# Fitting a minibinder to a Clostridium glyoxalase-like domain protein

This site on a glyoxalase-like domain protein from Clostridium posed a problem of mixed chemistry: basic and acidic side chains lay among exposed leucines and loop backbone. A binder had to cover the nonpolar surface without stripping water from polar groups and leaving them unpaired.

The target sequence: MYNGLGHIAIRVSDMKRALKFYCSGMGLKQKFSLKDAEEKPWIEYLEIVPGSFIELFYDNKNQIPQKLDPDRLSYLHACIETPDIKNCERQLKENGILTDGPIKMQSDKSWQLWVTDPDGNRIEIMEYTKESLQVQK

The starting minibinder, 89 residues long: SLEEKLRKALKDFSGKEVRKLLKKLAKEKDPEKRAEIIAEIAEVYYDNGQPENIIKKLKEAIEKAGDDKEVKEIVEQLLEEVKKLAAKQ

This is the structural model for those sequences.
């Protein structure tokens, strides 16, 4: 029935800063843009791998970023899988991204590393191990 | 050297762009031009993450600078510039 997760979508307060974070910092590819019915900038599609995206929506209202409440029901974070989390961490740091902490082993036996975008959206970066519960039969 | 001390104080969140600016800052003697370079570094930090996280790390770097007055003063100026950028919204 399904082939996977196609995208997540977030609204960003400053598209130039978001593009610097996600593209120059995290290495995502800005693949294409969409305009709304009035031909105004609407969505930037950032490719993680072919067919998988983060969608960045423009904020045309100059809103102040909301602080996500981790105890409130709703969205918490997105996770991006990497084949080599140590190399990923090295590249993130070289590109100027401040990680939220060190690489840690999680109780599901996967490696994790966290970053937070300029608007406070949390991104988990994860590497599977052979013992990872998520990939076990 | 000042460059080495600044890189040490800021090493956990200094990328290529910041390191180039720290080298430029360490060579500059004109106070106004030094202030301009510090503001430029703050803009790089502001663009690379959530301002609250950057502010926290700069405060920690100030504490870790210890008795090095020049390093401490520079990181304090960095902190103030990041705060200004965050307030502009």
């Amino acid at each position: 029935m399904y082939n996977g997760l196609g995208h997540i979508a977030i609204r960003v307060s400053d598209m130039k800063r978001a593009l610097k974070f996600y593209c120059s910092g995290m290495g995502l590819k800005q693949k294409f843009s969409l305009k709304d019915a009035e031909e105004k900038p609407w969505i930037e599609y950032l490719e993680i791998v072919p067919g998988s995206f983060i969608e960045l929506f423009y904020d045309n209202k100059n809103q102040i970023p909301q602080k996500l409440d981790p105890d409130r029901l709703s969205y918490l974070h997105a996770c991006i899988e990497t084949p080599d989390i140590k190399n990923c961490e090295r590249q993130l740091k070289e590109n100027g991204i401040l990680t939220d902490g060190p690489i840690k082993m999680q109780s599901d036996k996967s490696w994790q590393l966290w970053v937070t975008d300029p608007d406070g959206n949390r991104i988990e970066i994860m590497e599977y191990t052979k013992e990872s519960l998520q990939v076990q039969k | 050297s000042l460059e080495e001390k600044l890189r040490k104080a800021l090493k956990d969140f200094s990328g290529k762009e910041v390191r180039k600016l720290l080298k430029k800052l360490a060579k500059e003697k004109d106070p106004e031009k030094r202030a301009e370079i510090i503001a430029e570094i703050a803009e790089v930090y502001y663009d690379n993450g959530q301002p609250e996280n950057i502010i926290k790390k700069l405060k920690e770097a100030i504490e870790k600078a210890g008795d090095d007055k020049e390093v401490k003063e520079i990181v304090e100026q960095l902190l103030e510039e990041v705060k200004k950028l965050a307030a502009k919204q």

All structures and outcomes here were predicted by computer, and none was measured. Each trial was made on the best design so far, called the template, and edited positions always belong to the binder.

## Trial 1: Gln50Lys

For binding to the target, Gln50Lys was predicted to be detrimental. Gln50, in the loop between helices 3 and 4, had rested against target Thr116. With lysine, the binder could not be placed reliably, so no new contacts explained the loss. The starting design remained the template.

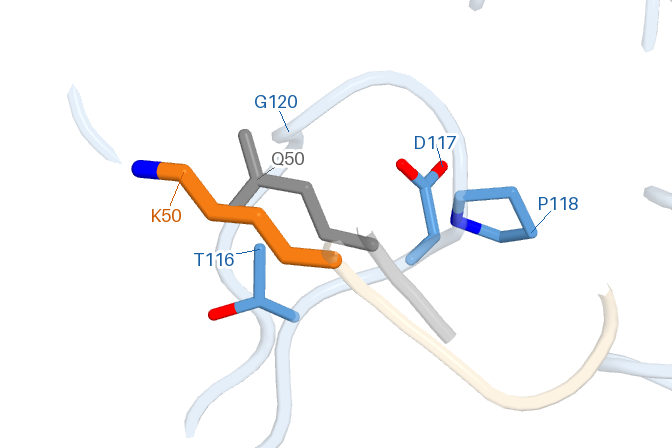
Gln50Lys near target Thr116, Asp117, Pro118 and Gly120, with the old side chain gray, the new one orange and target residues blue. These views use one predicted model apiece and draw its polar contacts as dashes; the discussion ignores those that don't recur across predictions.

## Trial 2: Tyr46Glu, Pro51Ala

The Tyr46Glu, Pro51Ala mutant was classified as affinity-reducing in the prediction. Tyr46 in helix 3 had lain against target Arg17 and hydrogen-bonded to it through side chain and backbone, while Pro51 in helix 4 grazed target Arg17 and Pro118. The variant had no dependable binding mode. Losing the aromatic ring was a plausible cause, though the proline edit could not be excluded.

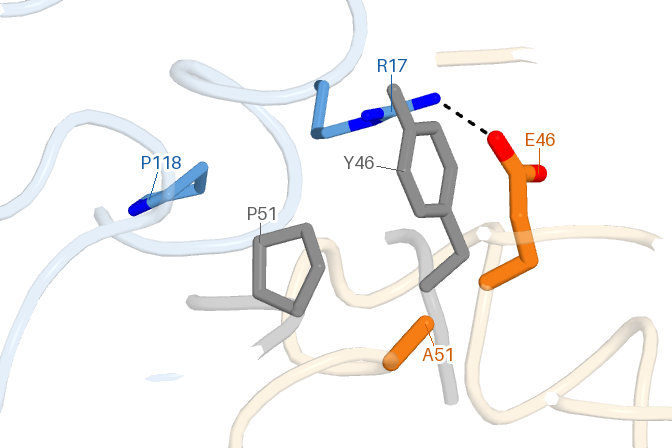
Tyr46Glu and Pro51Ala beside target Arg17 and Pro118.

## Trial 3: Ser14Lys, Lys16Ser, Glu17Val, Tyr46Gln

The short version for Ser14Lys, Lys16Ser, Glu17Val and Tyr46Gln: worse predicted binding. Loop residue Ser14 had brushed target Lys93. In helix 2, Lys16 had engaged target Glu94 and Glu17 had paired with target Lys20, while Tyr46 held target Arg17. The variant's placement was uncertain, and no single edit could be blamed.

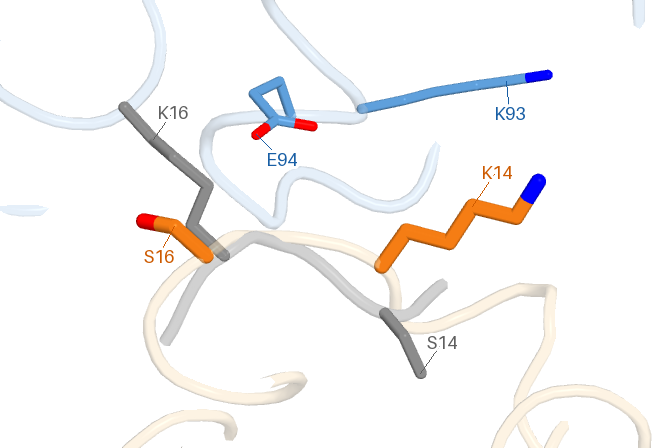
Ser14Lys and Lys16Ser near target Lys93 and Glu94, with the variant laid onto the earlier design's pose.

## Trial 4: Asp47Glu

With Asp47Glu, modelled target binding was preserved. Either acid at this helix 3 position lay against target Arg17 and Lys20 and formed a salt bridge with the latter, suggesting that the pairing tolerated an extra methylene. Binder Tyr46 lost its backbone hydrogen bond to target Arg17. The edit was not kept.

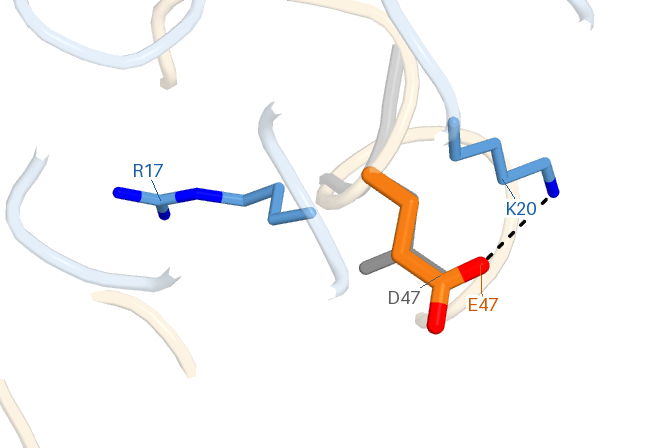
Asp47Glu beside target Arg17 and Lys20.

## Trial 5: Phe13Trp, Arg19Ala, Asn48Asp, Asn53His

Against the template, Phe13Trp, Arg19Ala, Asn48Asp and Asn53His together lost on predicted binding. Phe13 had covered target Leu98, Arg19 had paired with target Glu94, and Asn48 had hydrogen-bonded to the backbone of target Gly96. Asn53 made only glancing contact. Alanine cannot form a salt bridge and aspartate lacks asparagine's amide donor, but without a trustworthy arrangement of the complex, these explanations remained guesses.

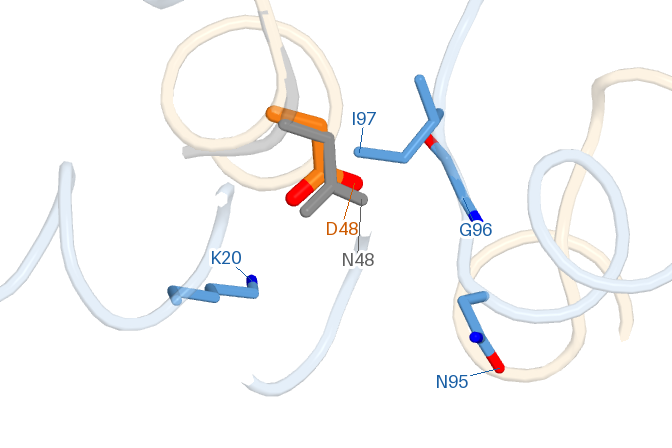
Asn48Asp among target Lys20, Asn95, Gly96 and Ile97.

## Trial 6: Gln50Tyr

The Gln50Tyr variant was predicted to bind far more tightly than the template. Glutamine had leaned only on target Thr116. Tyrosine also reached target Leu68, Asp119 and Gly120 and hydrogen-bonded to the Leu68 backbone, although binder Ile54 came away from target Leu98. A broad, rigid ring with a polar tip apparently spanned these target loops as glutamine could not. This became the template.

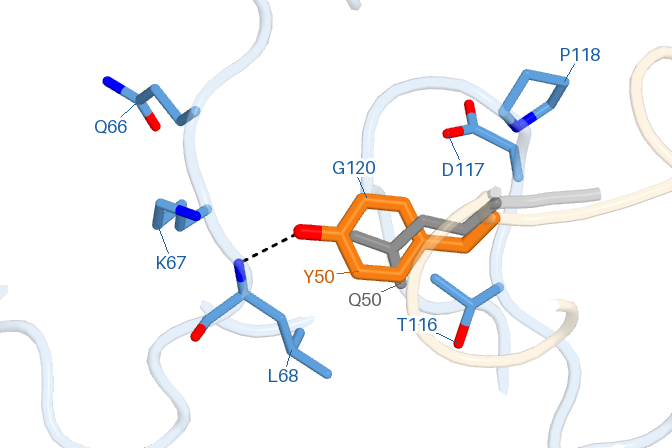
Gln50Tyr among target Lys67, Leu68, Thr116 and Gly120.

## Trial 7: Phe13Trp, Tyr50Leu

For target binding, Phe13Trp with Tyr50Leu was computed to be detrimental. Tryptophan kept the loop's contact with target Leu98, but leucine retained only target Thr116, and binder Asn53 lost a hydrogen bond to target Asp100. Leucine's shorter reach was the visible weakness, though tryptophan may have contributed.

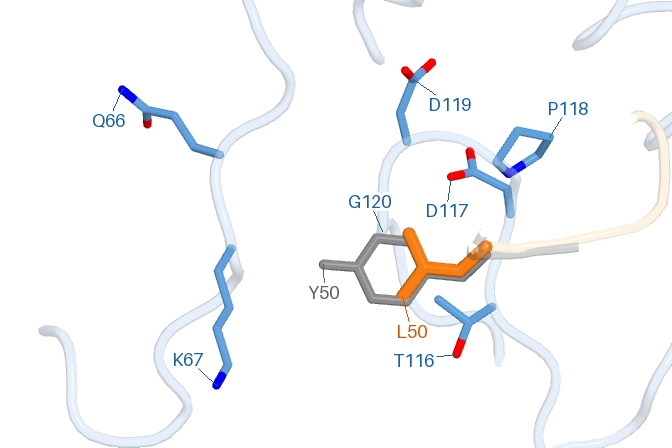
Tyr50Leu near target Thr116, Asp119 and Gly120.

## Trial 8: Asp12Glu, Arg19Lys, Asn48Asp, Glu52Asp

The Asp12Glu, Arg19Lys, Asn48Asp, Glu52Asp mutant was predicted to be strongly affinity-reducing. Position 12 still just skimmed target Leu98. Lys19 in helix 2 lost arginine's salt bridge to target Glu94, which paired with binder Lys16 instead. Asp48 stayed on target Gly96 and exchanged contact with Ile97 for a backbone hydrogen bond to Leu98, while Asp52 gained a salt bridge to target Lys67. The new polar contacts apparently did not offset other costs, perhaps the missing arginine or a partly buried charge at 48.

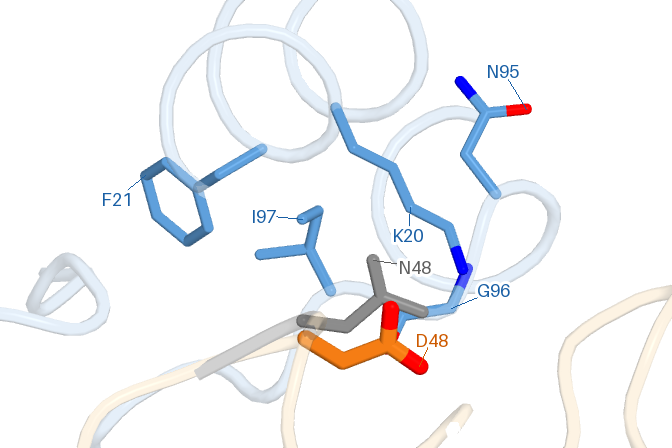
Asn48Asp near target Lys20, Phe21, Gly96 and Ile97.

## Trial 9: Gly15Ser

In short, Gly15Ser gave worse expected binding. This loop glycine had lightly touched target Lys93, Glu94 and Gly96. Serine settled against target Asn95, and binder Lys16 gained packing against target Glu94. The added contacts did not explain the decline; the loop may have needed glycine's backbone freedom.

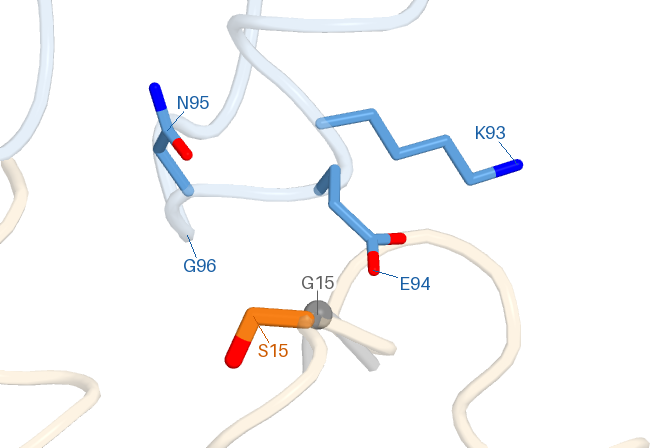
Gly15Ser beside target Lys93, Glu94, Asn95 and Gly96.

## Trial 10: Val44Ile

With Val44Ile, predicted target binding was preserved. Valine in helix 3 had grazed target Lys20, whereas isoleucine made no lasting contact. The salt bridge from binder Glu17 to target Lys20 also disappeared, suggesting that it was dispensable. The template stayed unchanged.

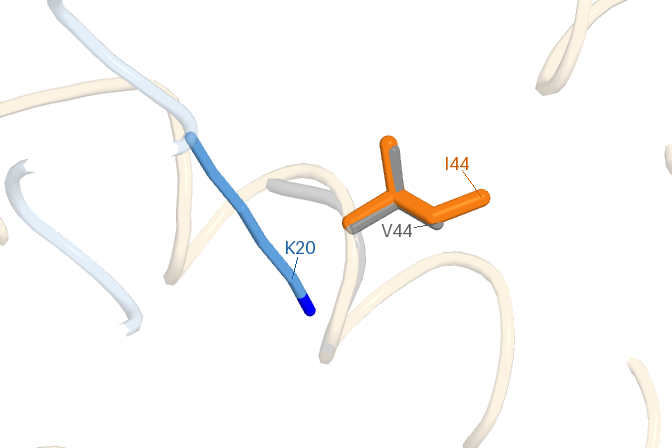
Val44Ile near target Lys20.

## Trial 11: Tyr50Pro

Against the template, Tyr50Pro lost heavily on computed binding. Proline kept target Thr116 but gave up Leu68, Asp119 and Gly120, and binder Asn53 again released target Asp100. This single edit supported the importance of tyrosine's reach, although proline may also have strained the loop.

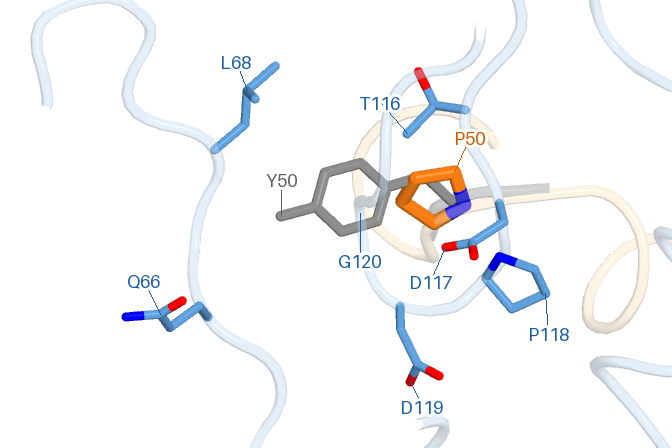
Tyr50Pro among target Leu68, Thr116, Asp119 and Gly120.

## Trial 12: Glu17Arg, Asp47Tyr

The Glu17Arg, Asp47Tyr variant was predicted to bind far less tightly than the template. Each original acid had formed a salt bridge with target Lys20. The new arginine found no stable partner, while tyrosine lay against the target's Lys16, Arg17 and Lys20 without balancing their charge. Binder Tyr46 also lost its backbone hydrogen bond. This basic patch probably needed an acid opposite it, and the added arginine may have brought repulsion.

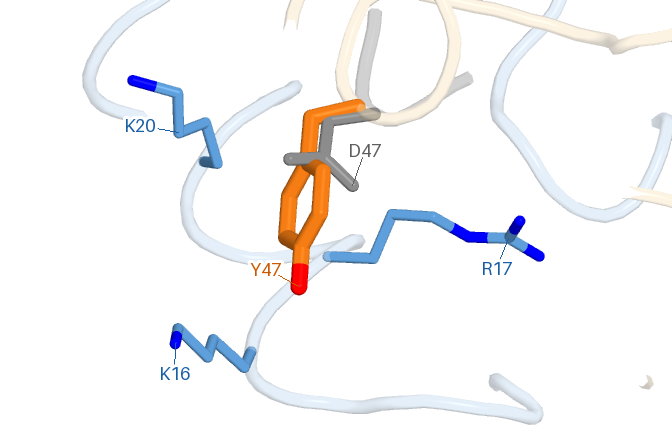
Asp47Tyr against target Lys16, Arg17 and Lys20.

## Trial 13: Phe13Met, Lys16His, Glu17Thr, Arg19His

For modelled binding, the combination of Phe13Met, Lys16His, Glu17Thr and Arg19His was detrimental. Met13 still covered target Leu98, and His16 kept the backbone hydrogen bond with target Glu94. Thr17 and His19, however, lost the salt bridges to target Lys20 and Glu94, respectively. Since the Glu17 bridge had seemed expendable, losing Arg19 was a reasonable but unproven suspect.

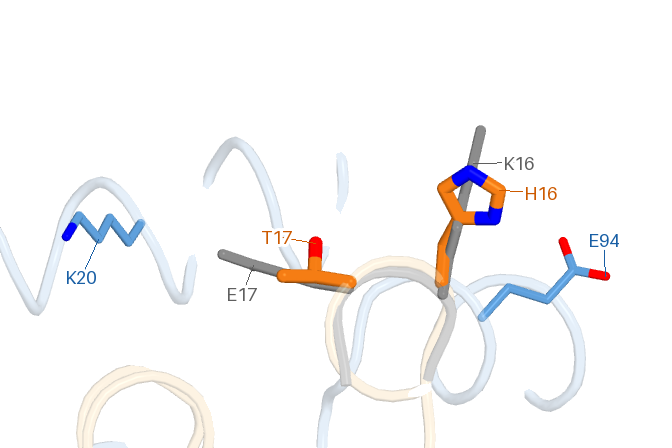
Lys16His and Glu17Thr near target Lys20 and Glu94.

## Trial 14: Phe13Tyr

The short version for Phe13Tyr: binding was expected to worsen. Either ring rested on target Leu98, and binder Asp12 gained a salt bridge with target Lys93, so the contacts offered no clear reason. The edit was set aside.

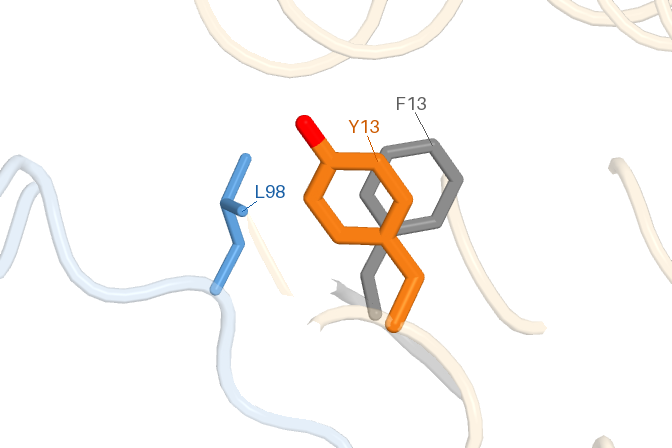
Phe13Tyr against target Leu98.

## Trial 15: Phe13Tyr, Glu43Gln, Asn48Met, Lys57Arg

With Phe13Tyr, Glu43Gln, Asn48Met and Lys57Arg, predicted target binding was enhanced. Tyr13 and helix 4's Arg57 stayed on target Leu98, and position 43 remained out of contact. At the end of helix 3, Asn48 had touched target Gly96 and Ile97, whereas methionine stretched across target Lys20, Ser24, Gly25 and Gly96.

Elsewhere, binder Asp12 paired with target Lys93 and binder Lys16 leaned on target Glu94, while the binder's Glu17 salt bridge and Asn53 hydrogen bond disappeared. A flexible nonpolar chain lying over small residues was an appealing explanation, especially as Phe13Tyr alone had fared worse, but methionine was never tested separately. All four edits entered the template.

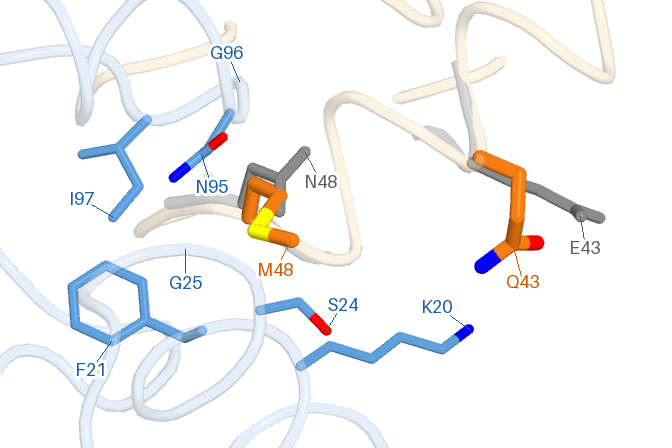
Asn48Met and Glu43Gln with target Lys20, Ser24, Gly25 and Gly96.

## Trial 16: Tyr13Ile, Tyr50Val

Against the new template, Tyr13Ile with Tyr50Val lost badly on predicted binding. Isoleucine still met target Leu98, but valine reached only target Thr116. Binder Asp12 left target Lys93, and new hydrogen bonds from binder Gly49 and Asn53 did not compensate. In this template, Tyr50 had covered target Leu68, Asp119 and Gly120 without its earlier hydrogen bond, hinting that the ring's packing mattered in itself.

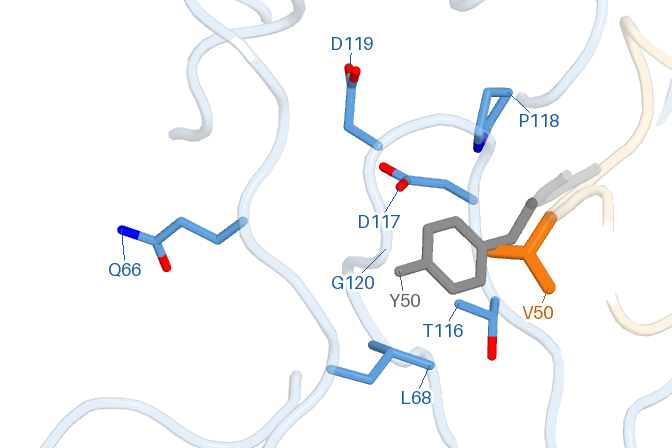
Tyr50Val among target Leu68, Thr116, Asp119 and Gly120.

## Trial 17: Gly15Ser

The Gly15Ser variant of the updated template was computed to bind less tightly. Glycine had skimmed target Lys93 and Glu94, and serine added faint contact with Asn95 and Gly96. Binder Gly49 and Asn53 gained hydrogen bonds to target Arg17 and Asp100, respectively. Again the contacts left the loss unexplained, consistent with a loop shape that favored glycine.

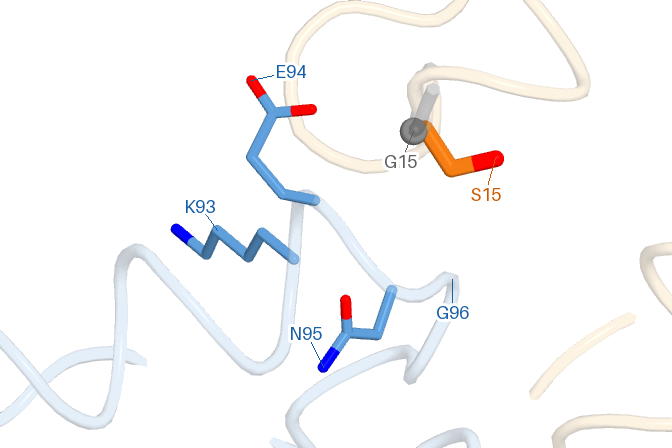
Gly15Ser alongside target Lys93, Glu94, Asn95 and Gly96.

## Trial 18: Leu22Met, Val44Ala

The Leu22Met, Val44Ala mutant was classified as affinity-enhancing in the prediction. Neither position, in helices 2 and 3 respectively, made consistent target contact before or after. Binder Asn53 regained its hydrogen bond to target Asp100, while binder Asp12 let go of target Lys93. Repacking within the binder might have adjusted the interface, but the contacts did not establish that. Both edits were kept.

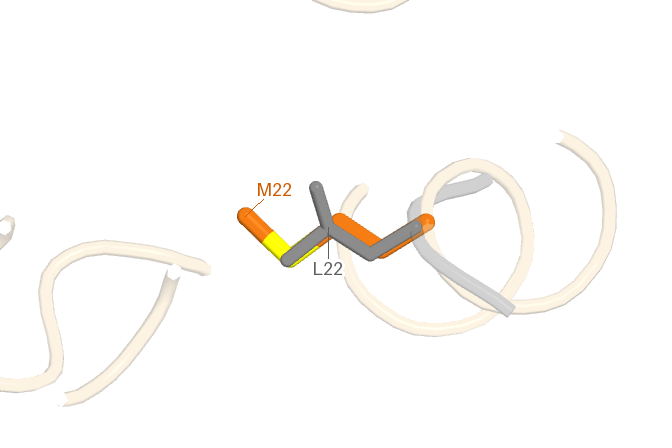
Leu22Met, with no target residue close enough to be drawn.

## What this target wants from a binder

The best design came from trial 18 and was predicted to bind far better than the start, with a confidently modelled interface. It carried Phe13Tyr, Leu22Met, Glu43Gln, Val44Ala, Asn48Met, Gln50Tyr and Lys57Arg.

Its sequence: SLEEKLRKALKDYSGKEVRKLMKKLAKEKDPEKRAEIIAEIAQAYYDMGYPENIIKRLKEAIEKAGDDKEVKEIVEQLLEEVKKLAAKQ

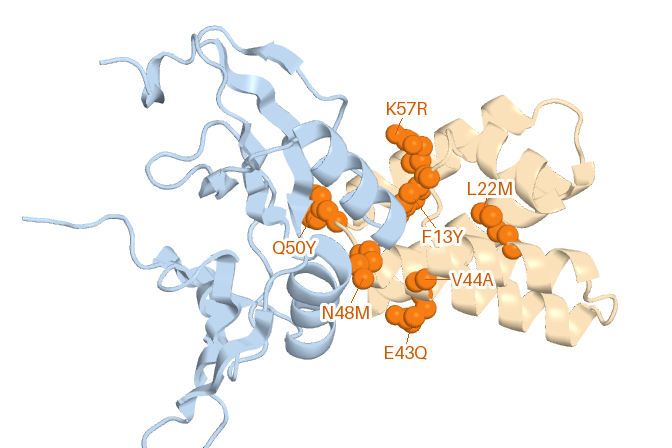
The whole final complex, with the target pale blue, the binder pale orange and side chains that differ from the start as orange spheres.

The predictions most clearly favored tyrosine at binder position 50, spanning target Leu68, Thr116, Asp119 and Gly120. They also favored the combinations that brought in Met48, lying over target Ser24, Gly25 and Gly96, and Met22 with Ala44 away from the interface. Binder Tyr13 and Arg57 covered target Leu98, although phenylalanine was preferred at 13 when compared alone.

Around this packing, the favored designs matched the target's polar groups. Binder Tyr46 and the Gly49 backbone held target Arg17, an acid at 47 paired with target Lys20, and binder Arg19 and the Lys16 backbone engaged target Glu94. Binder Asn53 and Gln89 added hydrogen bonds to target Asp100 and Ser13, respectively.

The predictions argued against smaller or nonaromatic residues at 50 and serine in place of Gly15. They also disfavored combinations that replaced Tyr46 or Arg19, put aspartate at 48, or stripped away the acids facing target Lys20, even where new contacts formed elsewhere.